What makes a better minibinder for a DUF2249 protein

The target is a DUF2249 domain-containing protein from Rhodospirillales, possibly just one domain of it.

Target sequence: MVKRWRDNDVVHLDLRGLAPPEPMIKVLSEIDGGADYPIIVHLERDPIFLYQELEERGWSGRLMNEEQNNASGEAVVMIELKPDVTR

The starting minibinder, 63 residues long: SSPRVEALAREVRRRLPPDHAADLIYLLRRRARHSGEPEATVIREFADRLDAGVAHLDRVANQ

Structure prediction before any mutation:
Amino acid sequence: MVKRWRDNDVVHLDLRGLAPPEPMIKVLSEIDGGADYPIIVHLERDPIFLYQELEERGWSGRLMNEEQNNASGEAVVMIELKPDVTR
Amino acid sequence: SSPRVEALAREVRRRLPPDHAADLIYLLRRRARHSGEPEATVIREFADRLDAGVAHLDRVANQ
Repeated sequence: MVKRWRDNDVVHLDLRGLAPPEPMIKVLSEIDGGADYPIIVHLERDPIFLYQELEERGWSGRLMNEEQNNASGEAVVMIELKPDVTR
Repeated sequence: SSPRVEALAREVRRRLPPDHAADLIYLLRRRARHSGEPEATVIREFADRLDAGVAHLDRVANQ
């Protein structure tokens, strides 16, 4: 299920449970639609092809959780997406 | 279809988990829409062959 909510100035997209490529489509649609706010995306796996797409758009992604699912017992990956402020 | 494109698609399918392949197929098709020729045609053919292999295997497995 897709869940989208805003917490202060950050938008959250919980895209777990969606079949690929739907999570990537949702993220890129938000950005291409003119988003200028940070986005925290919740995914089931590391989105290895997303980072290059972010860079091409002047955005970057930072892994918020460590990729130690066994340590946390959770199968969730949280990525903070931000527009780059550098040139 | 090009034998090189088919061979590459087969190799990618073998090495890339289906979830990642689906993301790649989407991105390839999007890039083709923003490319000039002949790159657009080559990219689209590659995406189509990658996609066809994935869909075909799923149908056989679900007999």

The target's site combines nonpolar residues (P20, P21, M24, I25, I48, F49) with charged ones (R45, E53, E56), and the binder meets it mainly through helix 2. Every structure and binding outcome here comes from computation, not measurement. Mutations are always in the binder, and each mutant is made from and compared with the incumbent, the best design so far.

1. If D19Q+D23M+R30K were built, would it beat the incumbent? Probably not; it is predicted to fall far short, with no reliable placement on the target. On binder helix 2, D19 hydrogen-bonds to target R45 through a backbone contact, D23 forms a salt bridge with that arginine, and R30 pairs with target D32. Lysine keeps its positive charge, but glutamine and methionine remove the negative charge beside R45, a plausible cost.

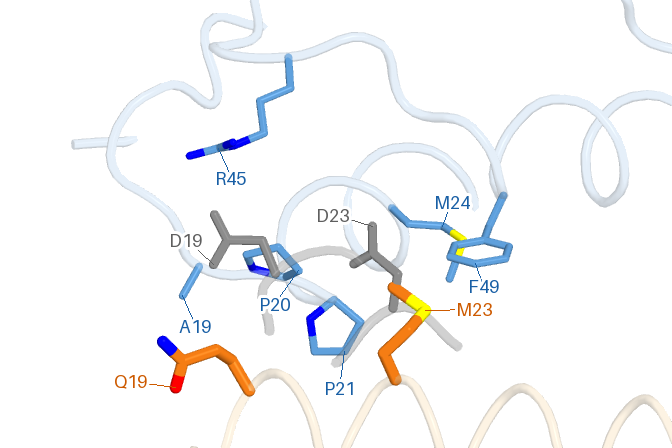
D23M and D19Q near target P20, M24 and R45, with old side chains gray, new ones orange and target residues blue. In every panel, a dashed line is a polar contact in that particular model; the discussion ignores those that don't recur across predictions.

2. What does L24I+R31N do to complex formation? It is predicted to disfavor it, leaving the docking uncertain. Binder L24 rests against target F49, and binder R31 forms salt bridges with target E53 and E56. Isoleucine branches nearer the backbone and suits a helix less well, while asparagine is short and neutral. Either could be responsible.

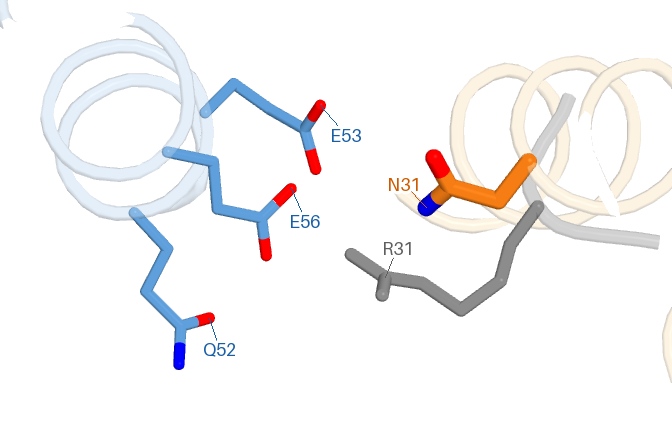
R31N beside target Q52, E53 and E56.

3. Does L27Y+R30F gain or lose affinity? It loses a great deal of predicted affinity, and no dependable complex emerges. Binder L27 sits among target M24, F49 and E53, where a tyrosine ring may be too bulky. Phenylalanine gives up the salt bridge to target D32, but also removes a positive charge near target R57, so its effect is unclear.

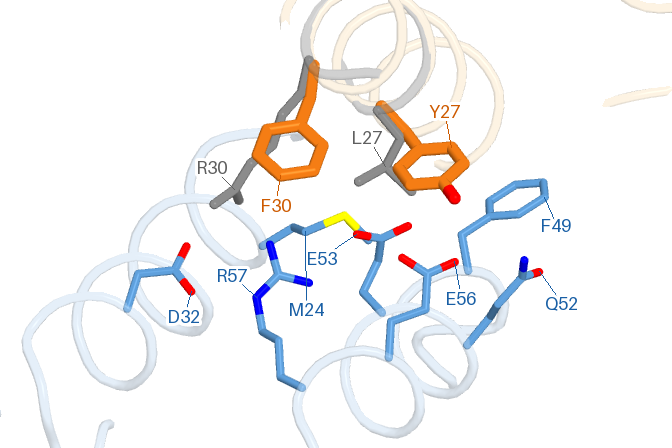
L27Y and R30F laid onto the earlier pose, near target M24, D32, F49 and R57.

4. Would E11R+H56Y bind more weakly or more strongly? More strongly, the prediction says, so it becomes the incumbent. Position 11 is on binder helix 1 and position 56 on helix 3. Neither touches the target consistently before or after this change, so their contacts do not explain the gain.

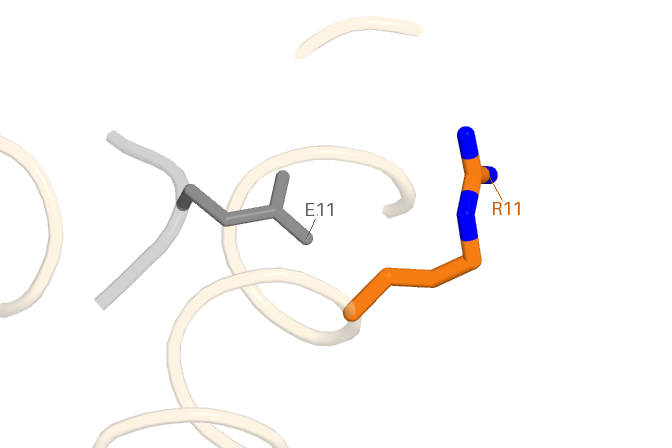
E11R, with the old binder laid onto the new pose and no target residue close enough to draw.

5. Is binding impaired by H20W+D23M? Yes, predicted binding is badly impaired, and the binder's position becomes uncertain. Binder H20 lies against target R45 and I48, where tryptophan needs more room. Methionine might suit neighboring target M24, but cannot replace the aspartate's salt bridge to R45.

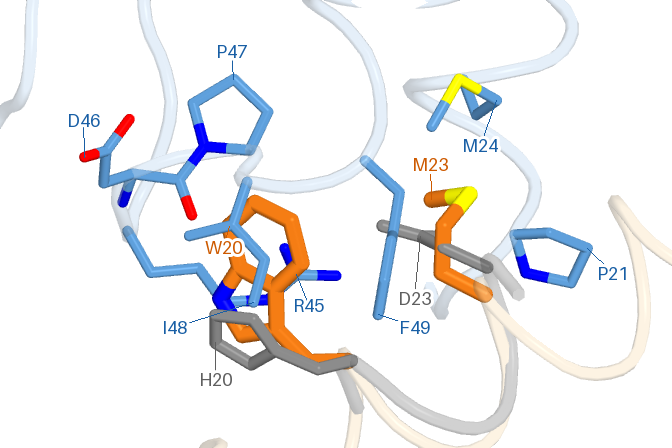
D23M and H20W laid onto the earlier pose, near target M24, R45 and I48.

6. Is Y26Q+R30K an upgrade for binding? No, it is a large predicted downgrade, with no trustworthy docking. In the incumbent, binder Y26 covers target P21, M24 and I25. Polar glutamine offers this nonpolar patch no ring to lean on. That seems a bigger disturbance than exchanging one positive residue for another, though the two are not tested apart.

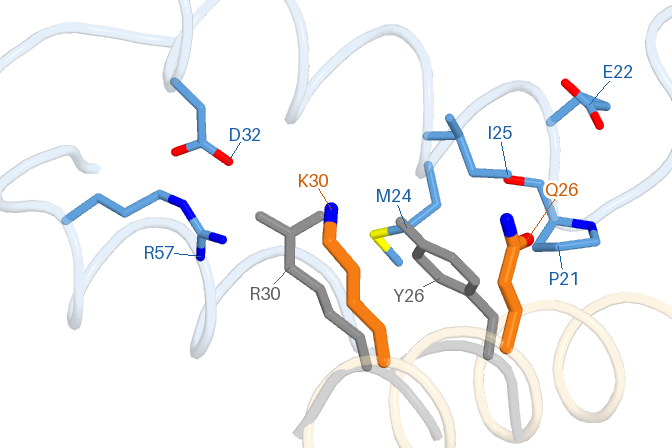
Y26Q and R30K laid onto the earlier pose, near target P21, M24, I25 and D32.

7. If H20F+L24Q were built, would it outdo the incumbent? Probably not; its predicted binding is far poorer and its placement unresolved. Phenylalanine keeps a ring beside target R45 and I48 but lacks histidine's polar nitrogens. Glutamine puts an amide where leucine met target F49, probably a poor trade against an aromatic surface.

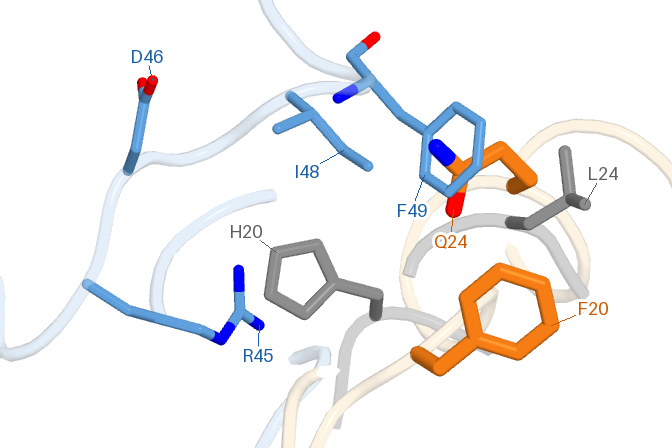
H20F and L24Q laid onto the earlier pose, near target R45, I48 and F49.

8. How does D19S+D23N affect complex formation? It is predicted to disfavor it strongly, with no settled arrangement. Both replacements are small and polar, and asparagine nearly matches aspartate in shape. The loss therefore suggests that negative charge near target R45 matters, although it does not separate the two positions.

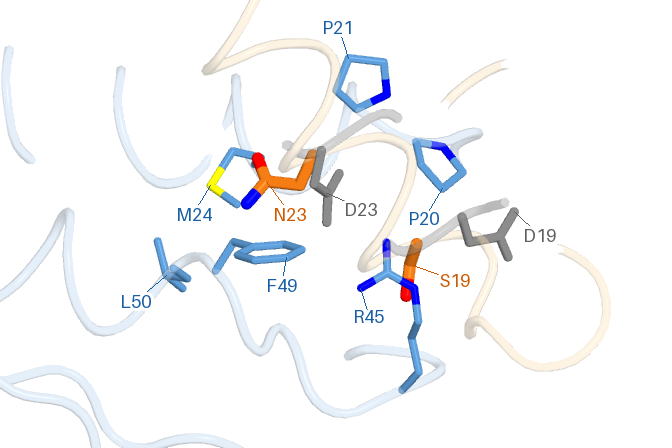
D23N and D19S laid onto the earlier pose, near target P20, M24 and R45.

9. Is affinity gained or lost with L24V+L27Y? Much is lost in the prediction, along with any clear binding position. Both binder leucines touch target F49. Valine may be too short to reach it and tyrosine too large to fit between it and target M24, so hydrophobic character alone seems insufficient.

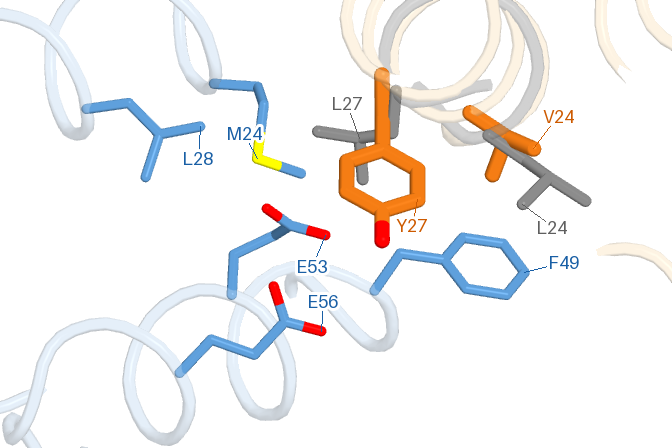
L27Y and L24V laid onto the earlier pose, near target M24, F49 and E53.

10. Would D19Q+H20Y+D23A be the weaker binder or the stronger? Much weaker, by prediction, and it cannot be placed reliably. All three original residues contact target R45. The mutant removes both carboxylates and enlarges the ring between them, which probably dismantles the arginine's surroundings.

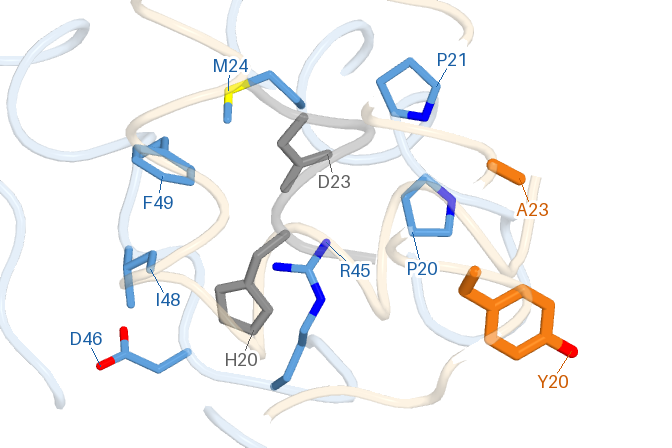
H20Y and D23A laid onto the earlier pose, near target M24, R45 and I48.

11. Does A22Y+L27I impair binding? Yes, severely in the model, which gives no convincing complex. Binder A22 touches target P20 with just a methyl group, so tyrosine may crowd that loop. Isoleucine keeps leucine's size but presents a different shape to target M24 and F49.

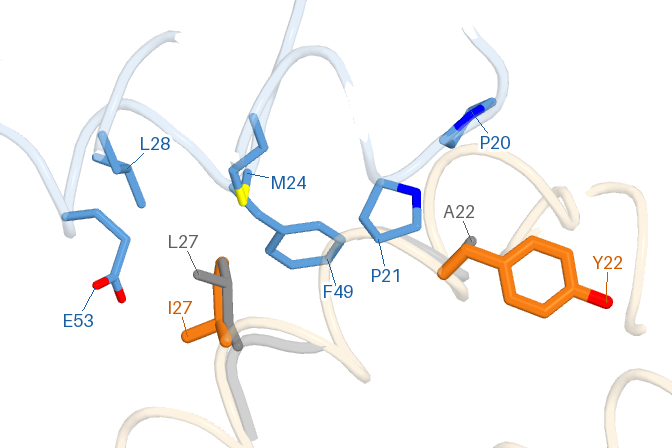
L27I and A22Y near target P20, M24 and F49.

12. Does Y26A+R31G count as an upgrade? No, predicted binding drops steeply and the docking is doubtful. Alanine removes the ring covering target P21, M24 and I25. Glycine removes the incumbent's salt bridge to target E56 and may loosen helix 2 as well.

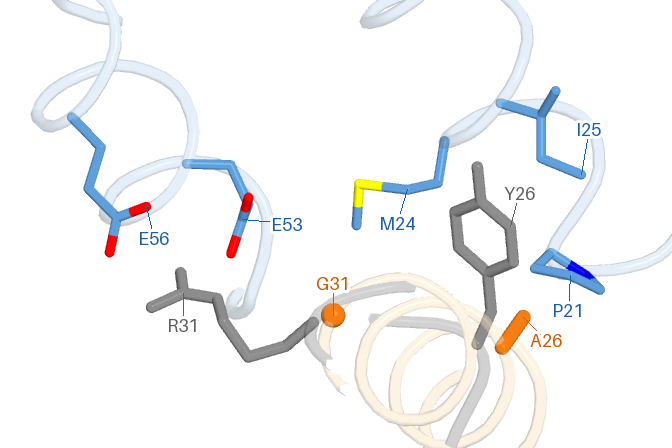
Y26A and R31G laid onto the earlier pose, near target P21, I25 and E56.

13. Once built, would L16V+D23E+R30S beat the incumbent? Probably not; it is predicted to trail far behind, without a secure placement. Binder L16 reaches from a loop to target F49, and valine shortens that reach. Glutamate keeps the charge facing target R45 but lengthens the side chain, while serine cannot form the salt bridge to target D32. Their separate effects are unknown.

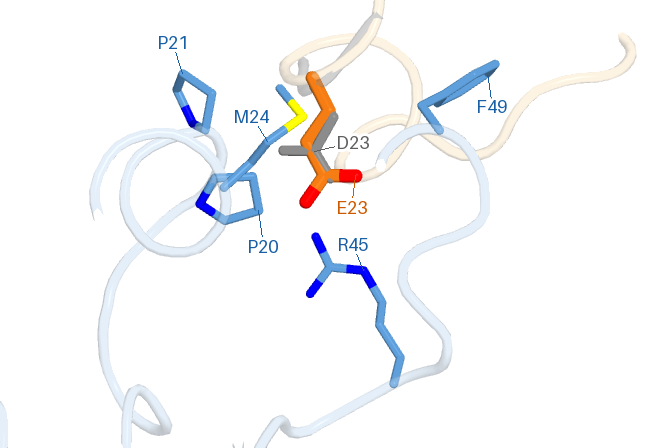
D23E near target P21, M24 and R45.

14. What happens to complex formation with H20E+Y26F+H34K? It is predicted to be heavily disfavored, with the binder's position undetermined. Glutamate could attract target R45, but it sacrifices the ring against target I48 and adds an acid near target D46. Phenylalanine drops only tyrosine's hydroxyl, and binder H34, on helix 2, has no lasting contact. H20E is a reasonable but unproven suspect.

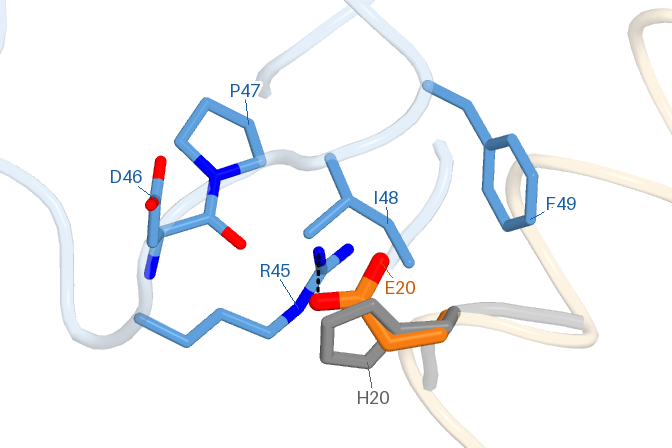
H20E near target R45, D46 and I48.

15. Does L16A+L27F gain affinity or lose it? It loses heavily in the prediction, and no reliable complex forms. Alanine withdraws most of a side chain from target F49, while phenylalanine puts a rigid ring between F49 and target M24. A gap in one place and crowding in another could explain the result.

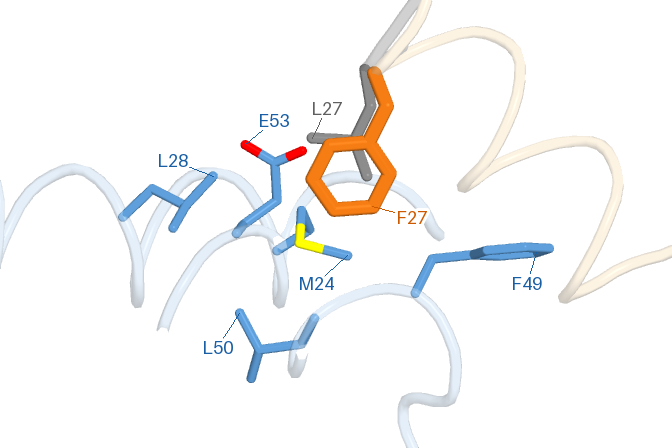
L27F laid onto the earlier pose, near target M24, F49 and E53.

16. Would Y26E+R31L bind more weakly or more strongly? Far more weakly, as modelled, with uncertain docking. Glutamate brings charge to the nonpolar patch of target P21, M24 and I25, while leucine offers target E56 no countercharge. Both run against the chemistry of the surface opposite.

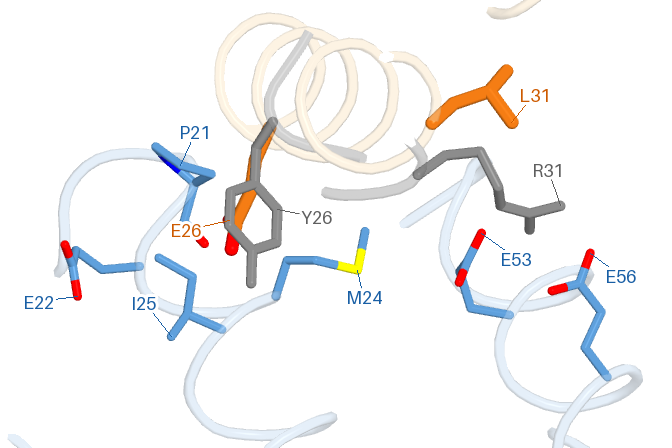
Y26E and R31L laid onto the earlier pose, near target P21, I25 and E56.

17. Is binding impaired by L16V+D19L+L27K? Yes, greatly in the prediction, which finds no dependable placement. Valine shortens a contact with target F49, and leucine removes an acid near target R45. Lysine could pair with target E53, but carries charge toward nonpolar M24 and F49.

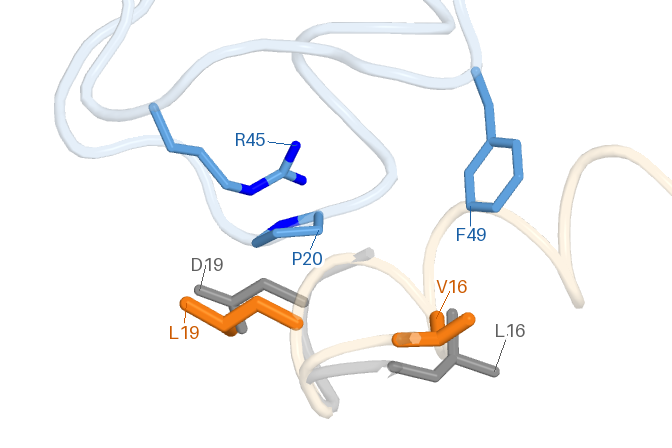
D19L and L16V laid onto the earlier pose, near target P20, R45 and F49.

18. Is R30S+A32V+E37L an upgrade for binding? Yes, a large predicted upgrade, and it becomes the incumbent. Serine gives up both the salt bridge to target D32 and the like-charge approach to target R57. Neither it, V32 on helix 2 nor L37 in the following loop touches the target consistently. Instead, binder R49 on helix 3 gains hydrogen bonds to target Q52 and the backbone of target F49, although binder E45 comes near like-charged target E56. The mutations may help helix 3 settle against the target, but none can be credited alone. R30 is evidently dispensable here, which casts suspicion on the accompanying mutations in mutants 1, 3, 6 and 13.

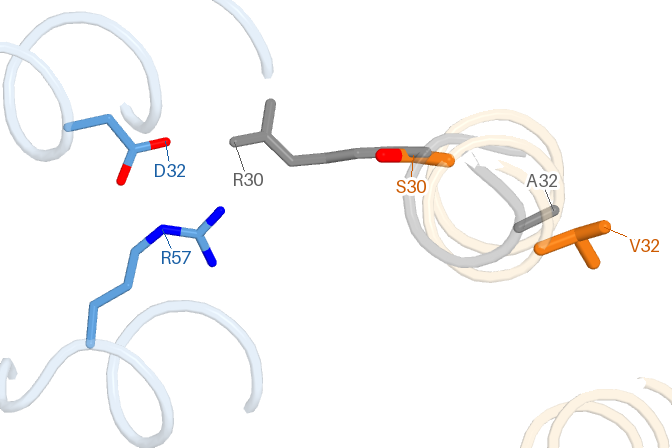
R30S and A32V, with target D32 and R57.

19. If D23E+Y26M+L27K were built, would it surpass the incumbent? Probably not; it is predicted to fall far short. Binder E23 keeps the salt bridge to target R45, and binder D19 gains one. Binder M26 still touches target P21, M24 and I25. Binder K27 pairs with target E53, but loses target F49 and approaches positive target R57. Binder H20 picks up contact with F49, while binder R49 loses its hydrogen bond to that residue's backbone. The added salt bridges apparently cannot offset the altered fit.

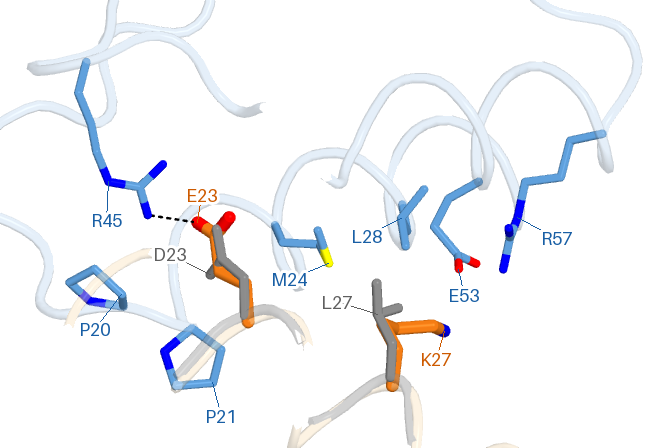
L27K and D23E near target M24, R45, E53 and R57.

The best design overall is mutant 18, carrying E11R+R30S+A32V+E37L+H56Y, and it is predicted to bind far better than the start.

Final sequence: SSPRVEALARRVRRRLPPDHAADLIYLLRSRVRHSGLPEATVIREFADRLDAGVAYLDRVANQ

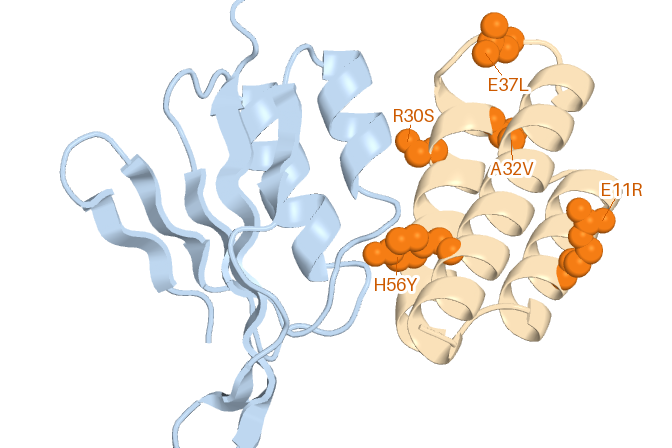
The final complex, with the target pale blue, the binder pale orange and side chains that differ from the start as orange spheres.

Its confidently predicted interface includes helix 3. Binder Y56 now hydrogen-bonds to target D46 and joins binder L57 against target I48, while binder R49 also pairs with target E53.

The predictions favor keeping the binder's central contacts: leucines at 16, 24 and 27 around target F49, aspartates at 19 and 23 and histidine at 20 around target R45, a small alanine at 22 against target P20, tyrosine at 26 over the nonpolar patch, and arginine at 31 facing target E53 and E56. They disfavor mutants that neutralize those charges, reshape the leucines, add bulk or put polar groups on nonpolar surfaces, though mutations always come in combination, so each preference is an inference. The predicted gains come from changes outside this core, in designs that end with serine at 30 and with R49, Y56 and L57 extending the interface along helix 3.